Designing a nanobody against a cyclic nucleotide-binding domain-containing protein from Actinomycetota

Target sequence: MLWSSRSSRRSGSVPTAAERMRRSHVHERATVPLMASKKAHLEHLRNVNLFQGCSNKDLEKIAKAGDEITMAAGSLIVDQGQTGREAFIVIEGTVQVKRNGKKVGSFGPGTVVGEMSLLDHGPRTATVVCETDCVLLLLDQRHFMGVLDEVPTLAHKLLATLASRIRELDRQHFG

Starting nanobody, numbered sequentially along the chain: QVQLQESGGGLVQAGGSLRLSCAASGNPYYFRNMGWYRQAPGKEREFVAAISWGGNTNYADSVKGRFTISRDNAKNTVYLQMNSLKPEDTAVYYCASYPDRYWGQGTQVTVSS

Here is the predicted structure of the unmutated complex.
């Protein structure tokens, strides 16, 4: 029916070569299905606070720049200290942020993950895991920077988000 | 770019143990973070455990205390030690890397009562 409606169950039988090939390539982009429409996809993005104020053309640029992916609760998005060339924007769900093994907080839709490495080329500053099932927009470095250049509204919102994050970290560090 | 191959599945009695392996090849950048997922017949694929390159781990609540994920970065291999197995753990287990970007072919684990 869903994913598994395609055929042979995993009830002990060896998958066919076609099933193995599809599984090797299984990172299913959570793209708007051809029939579900671009409009439904854009409306999904519009409901995220980070994208408020963006025109339909802005949202189209953002949607084109990234891949929508789903990740189950518990999945690692980024690990502190690693290098990385991707940023993730939480579209649905909640992520948990940890630094040096300690929980910093939980954050919902509109949270940008991994962007510090793309902005300053440094290592990841925190470990981030999915606290719930999440839908994320994945952007590599080139597309992330391109969106900031082409969609100033989003760049301004990101700056405000980073400022809030700095203030929150100061409160947790100094009381 | 990255290939993942699981091994170590099989049939085991409830209460028993199995150790799964996932050998990774390709550019190590794309398997810095690794995880195990599982899919029982008629159910959606679910998260089991994850491990970062540096050894940070996370587990699904249903397996905490029974399963241990580990890795050997010199061998590009990730392991899932499964203890105190239950019939509910019966599933195809998949290795995955770099948040759901690459998947292995899966290995069957069957736990008989």
């Amino acid at each position: 029916m869903l994913w598994s409606s395609r055929s042979s169950r995993r009830s002990g039988s060896v998958p066919t070569a076609a099933e193995r090939m599809r599984r090797s390539h299984v990172h299913e982009r959570a793209t708007v299905p051809l029939m579900a429409s671009k409009k439904a996809h854009l409306e999904h993005l519009r409901n995220v606070n980070l994208f408020q104020g963006c025109s339909n053309k802005d949202l189209e640029k953002i949607a084109k720049a990234g891949d929508e992916i789903t990740m189950a609760a518990g999945s690692l998005i980024v690990d502190q200290g690693q290098t990385g060339r991707e940023a993730f924007i939480v579209i649905e769900g909640t992520v948990q942020v940890k630094r040096n093994g300690k929980k910093v907080g939980s954050f919902g839709p509109g949270t940008v993950v991994g962007e510090m490495s793309l902005l300053d080329h440094g290592p990841r500053t925190a470990t981030v895991v999915c606290e719930t099932d999440c839908v994320l927009l994945l952007l590599d470095q080139r597309h992330f920077m391109g969106v900031l250049d082409e969609v100033p509204t989003l760049a301004h919102k990101l700056l405000a988000t980073l400022a809030s994050r700095i203030r929150e970290l100061d409160r947790q560090h100094f009381g | 770019q990255v290939q993942l191959q699981e091994s170590g599945g099989g049939l085991v009695q409830a209460g028993g143990s199995l150790r799964l392996s996932c050998a990774a090849s390709g550019n190590p950048y794309y398997f810095r973070n690794m995880g195990w997922y599982r899919q029982a017949p008629g159910k959606e694929r679910e998260f089991v455990a994850a491990i970062s390159w540096g050894g940070n781990t996370n587990y699904a609540d249903s397996v905490k205390g029974r399963f241990t994920i580990s890795r050997d970065n010199a061998k590009n291999t990730v392991y899932l030690q499964m203890n105190s197995l239950k019939p509910e753990d019966t599933a195809v287990y998949y290795c995955a890397s770099y948040p759901d970007r690459y998947w292995g072919q899966g290995t069957q684990v069957t736990v008989s009562s």

All structures and binding outcomes here are computed predictions, not laboratory measurements.

1. With the starting nanobody as the reference, what does W53I in CDR2 do? Prediction: The modelled interface deteriorates. W53 only grazes target Q82, yet the isoleucine variant has no reliable pose. So slight a contact does not explain the loss; the tryptophan may help shape the loop.

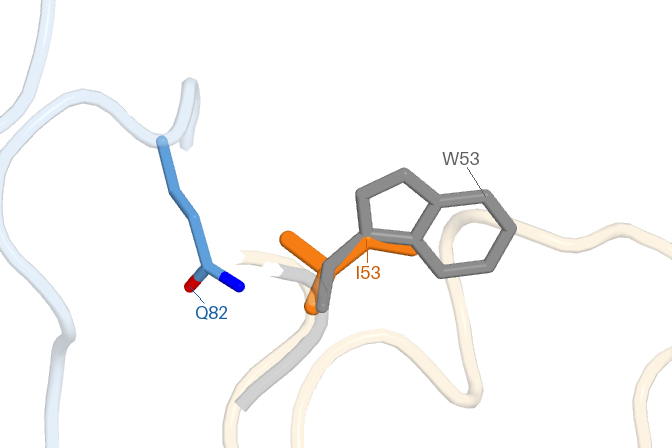
W53I beside target Q82, with the old side chain gray, the new one orange and target residues blue. Only one of the repeated predictions is pictured each time, with dashes for its possible hydrogen bonds; the discussion ignores those that don't recur across predictions.

2. How does S52Q, also in CDR2, compare? Prediction: It is inferior by the score. S52 sits against target D79 and hydrogen-bonds to it, whereas the glutamine variant cannot be placed with confidence. Glutamine can also donate hydrogen bonds, but is probably too long here.

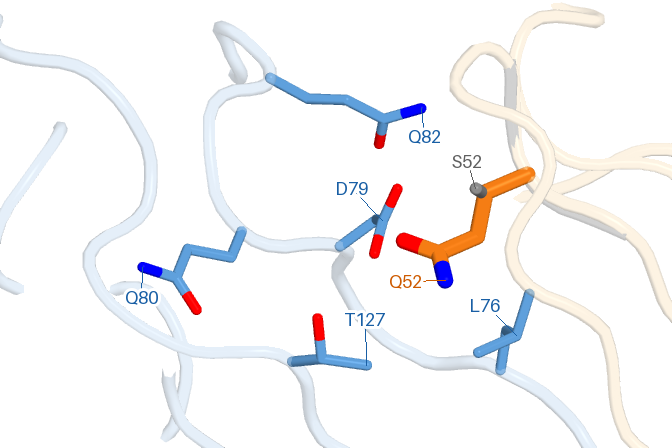
S52Q with target L76, D79, Q80, Q82 and T127.

3. What follows from Y29R in CDR1? Prediction: Predicted affinity falls. Y29 rests on target G84 and R85, hydrogen-bonding to the R85 backbone and to E86. With arginine, no dependable pose emerges. The flat ring may fit this loop better than a flexible chain that brings positive charge near R85.

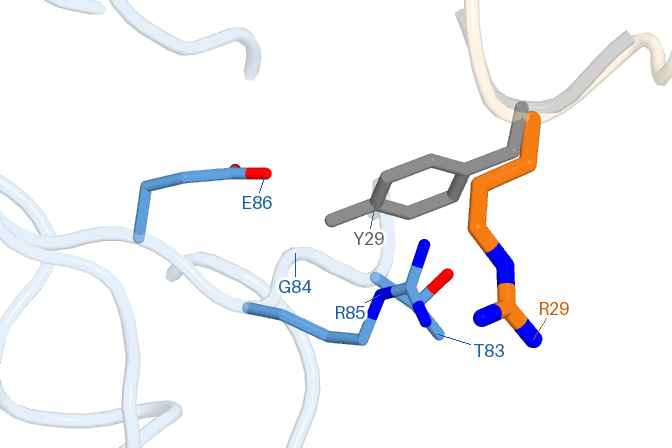
Y29R with target T83, G84, R85 and E86.

4. What is the effect of R101H in CDR3? Prediction: This replacement is predicted to weaken binding, so the starting design remains the reference. R101 merely brushes target H27 and L138, and histidine leaves the pose uncertain. These contacts explain little, though arginine's charge may matter with target D67 nearby.

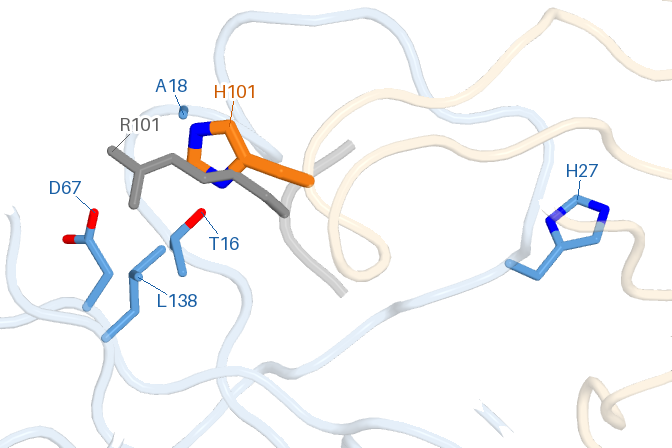
R101H with target H27, D67 and L138.

5. How does D100Y in CDR3 fare? Prediction: The modelled interface improves greatly, and this variant becomes the reference. D100 hardly reaches target T70 and M71. In a shifted pose, Y100 lies against target E86 and hydrogen-bonds to it. The new contact may help, as may removing a negative charge from a loop facing an acidic residue.

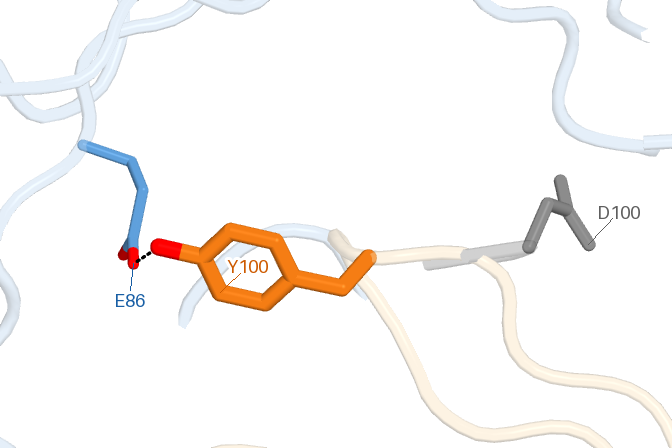
D100Y with target E86.

6. What happens with P99Y, next door in CDR3? Prediction: Predicted affinity rises, and the new reference carries both Y99 and Y100. P99 lies against target E86, F88 and L138. Tyrosine keeps these contacts and adds a hydrogen bond to E86, plausibly suiting a patch where hydrophobic side chains border an acid. The pose also shifts: binder Y98 leaves target M71 to touch and hydrogen-bond to E86, while Y100 gives up E86 for M71.

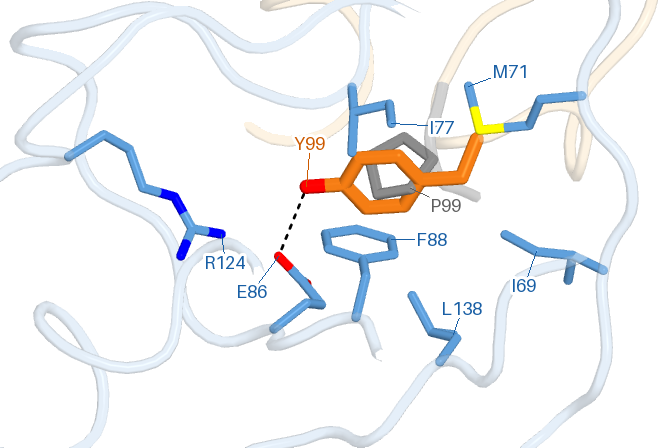
P99Y with target residues including M71, E86, F88 and L138.

7. What does Y100N do in this CDR3? Prediction: It is superior by the score, so N100 joins Y99 in the reference. Y100 now touches target V26, M71 and S75, with hydrogen bonds to S75 and the A72 backbone. After another shift in pose, asparagine keeps only the M71 contact. The contacts do not account for the gain. Since both tyrosine and asparagine lack the original aspartate's charge, neutrality may matter more here than a ring.

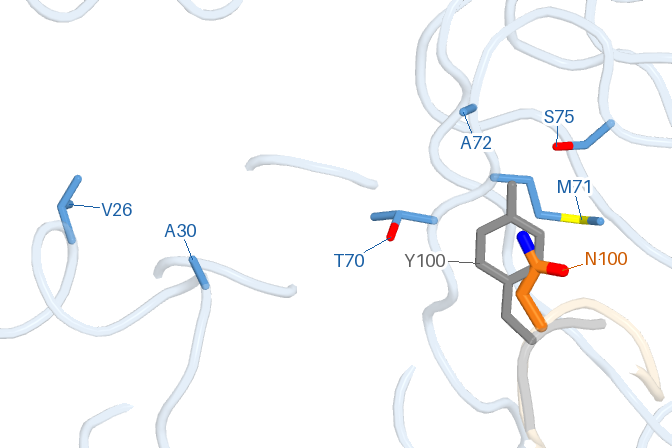
Y100N with target V26, M71, A72 and S75.

8. How does S52F in CDR2 compare with the reference? Prediction: Predicted affinity falls sharply. Phenylalanine trades serine's hydrogen bond and close fit with target D79 for contact with L76. The pose moves, and binder N56 loses its packing against D79, as does Y29 against G84. Together with S52Q, this suggests that the site needs a small polar side chain.

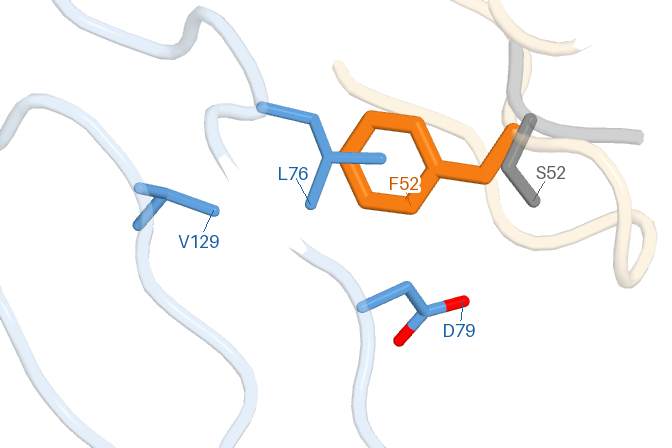
S52F with target L76, D79 and V129.

9. What comes of Y98S in CDR3? Prediction: The modelled interface deteriorates. Y98 presses against target E86 and hydrogen-bonds to it, while serine makes no lasting contact with the target. Binder Y37 gains contact with A72, but Y29 loses G84. Serine retains a hydroxyl, yet apparently lacks the reach to use it.

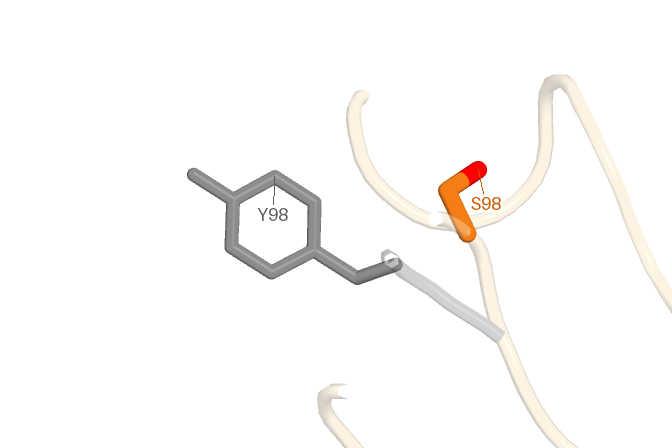
Y98S, with no target residue close enough to be drawn.

10. What does I51S in CDR2 do? Prediction: Predicted affinity is essentially unchanged, and the reference keeps I51. The pose shifts, but either side chain only skims target L76, so this position seems to contribute little directly.

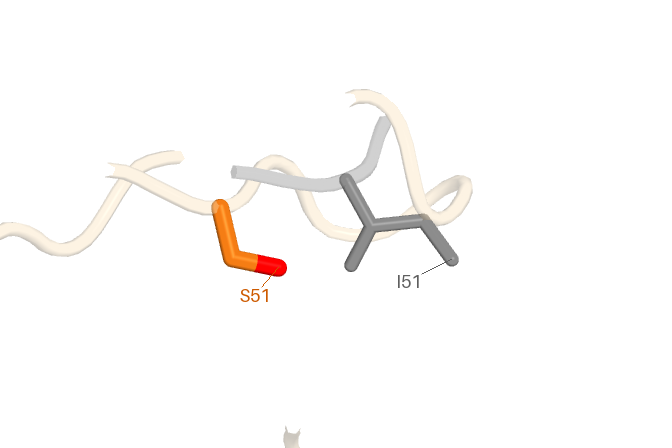
I51S, with no target residue near enough to show.

11. How does Y99M in CDR3 fare? Prediction: Methionine is predicted to weaken binding. Y99 nestles against target I77, E86, F88 and L138 and hydrogen-bonds to E86. In a shifted pose, M99 touches just M71 and F88. Hydrophobicity alone seems insufficient without the ring's breadth and its hydroxyl.

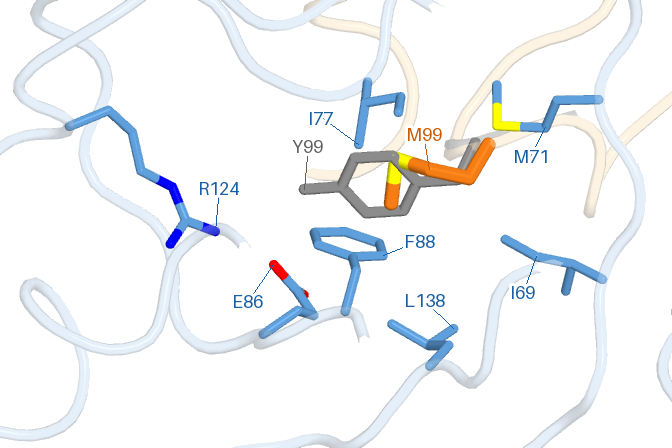
Y99M with target M71, I77, E86, F88 and L138.

12. What is the effect of Y98R in CDR3? Prediction: The variant is inferior by the score. Arginine forms a salt bridge with target E86 in place of tyrosine's hydrogen bond and packing. Serine also lost that packing, which suggests that the ring supplies something a complementary charge cannot.

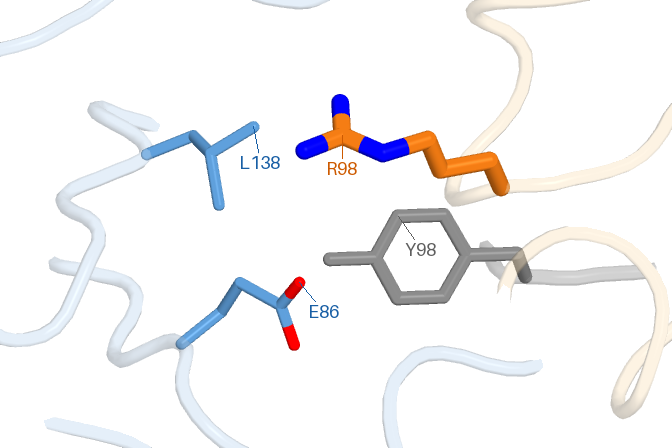
Y98R with target E86 and L138.

13. What happens with N33W in CDR1? Prediction: The modelled interface deteriorates markedly. N33 touches target L76 and hydrogen-bonds to Q82, and tryptophan retains only the L76 contact. As the pose shifts, binder Y99 gains contact with I69, but N56 no longer rests against D79. The lost hydrogen bond and added bulk probably both count.

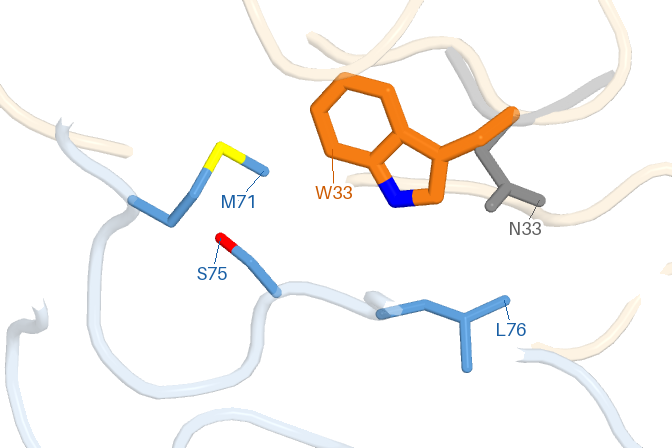
N33W with target M71, S75 and L76.

14. What follows from Y99K in CDR3? Prediction: Predicted affinity drops steeply. In an altered pose, lysine touches target F88 and hydrogen-bonds to the I77 backbone, but lacks tyrosine's contacts with E86 and L138. It forms no salt bridge with E86, and placing a charge among hydrophobic residues may be why it fares worse than methionine.

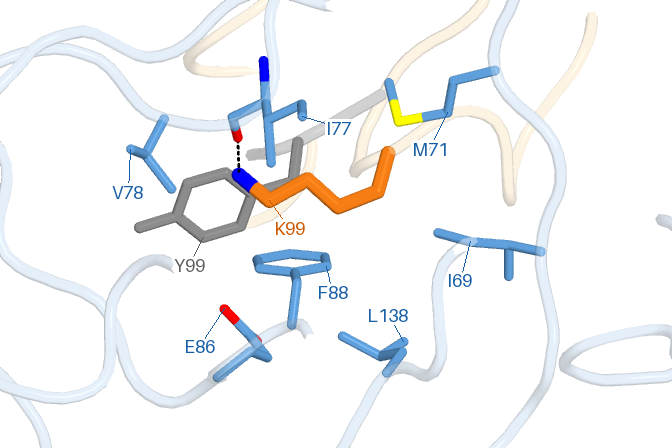
Y99K with target I77, E86, F88 and L138.

15. How does N56K in CDR2 compare? Prediction: It is predicted to weaken binding, so N56 stays. Asparagine fits against target D79 and hydrogen-bonds to it, whereas lysine forms a salt bridge without that packing. A long, mobile side chain may gain less from charge pairing than it loses in fit.

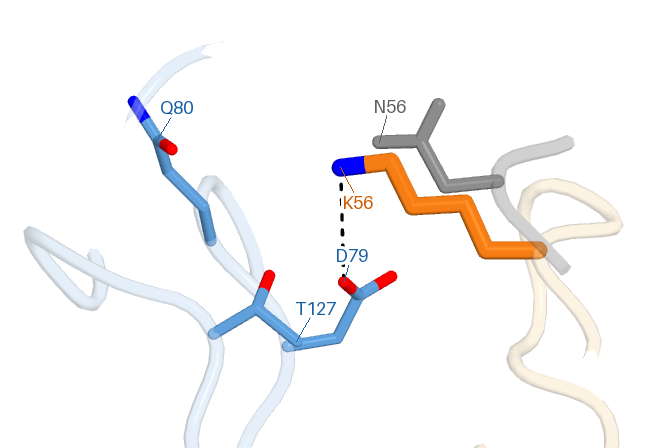
N56K with target D79, Q80 and T127.

The best design is variant 7, which differs from the start by P99Y and D100N. It is far superior by the score, and its interface is predicted with confidence.

Final sequence: QVQLQESGGGLVQAGGSLRLSCAASGNPYYFRNMGWYRQAPGKEREFVAAISWGGNTNYADSVKGRFTISRDNAKNTVYLQMNSLKPEDTAVYYCASYYNRYWGQGTQVTVSS

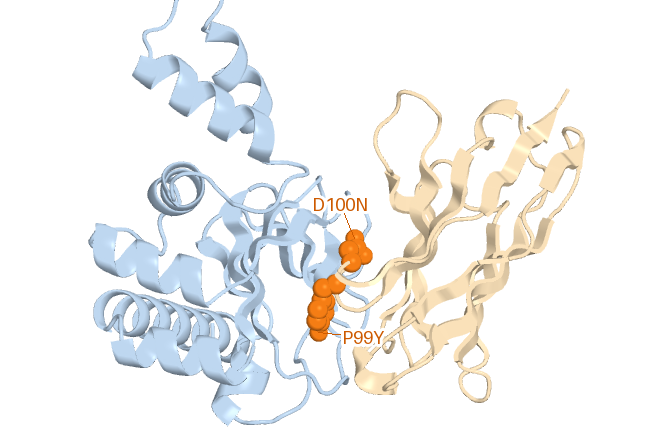
The final complex, with the target pale blue, the binder pale orange and the side chains that differ from the start as orange spheres.

The predictions favor a binder that surrounds target E86 with tyrosines at 29, 98 and 99, each offering both a ring and a hydrogen bond. Y99 also covers the hydrophobic patch of target I77, F88 and L138. Compact polar residues are favored elsewhere: S52 and N56 at target D79, N33 at L76 and Q82, and an uncharged N100 against M71. The models also support keeping W53, for unclear reasons, and R101, which forms a salt bridge with target D67 in the final design. Position 51 tolerates serine.

Other modelled contacts were never varied. Binder R32 pairs with target E86 and hydrogen-bonds to the T83 backbone, while Y37, F47 and N58 hold the target's A73 to S75 loop. Binder E44 lies near the like charge of target D133, with untested effect.

The predictions argue against bulk at 33 or 52, aspartate at 100, and exchanging the tyrosines or N56 for positive residues. Even beside this target's acids, close-fitting neutral side chains are favored over the new salt bridges that were tried.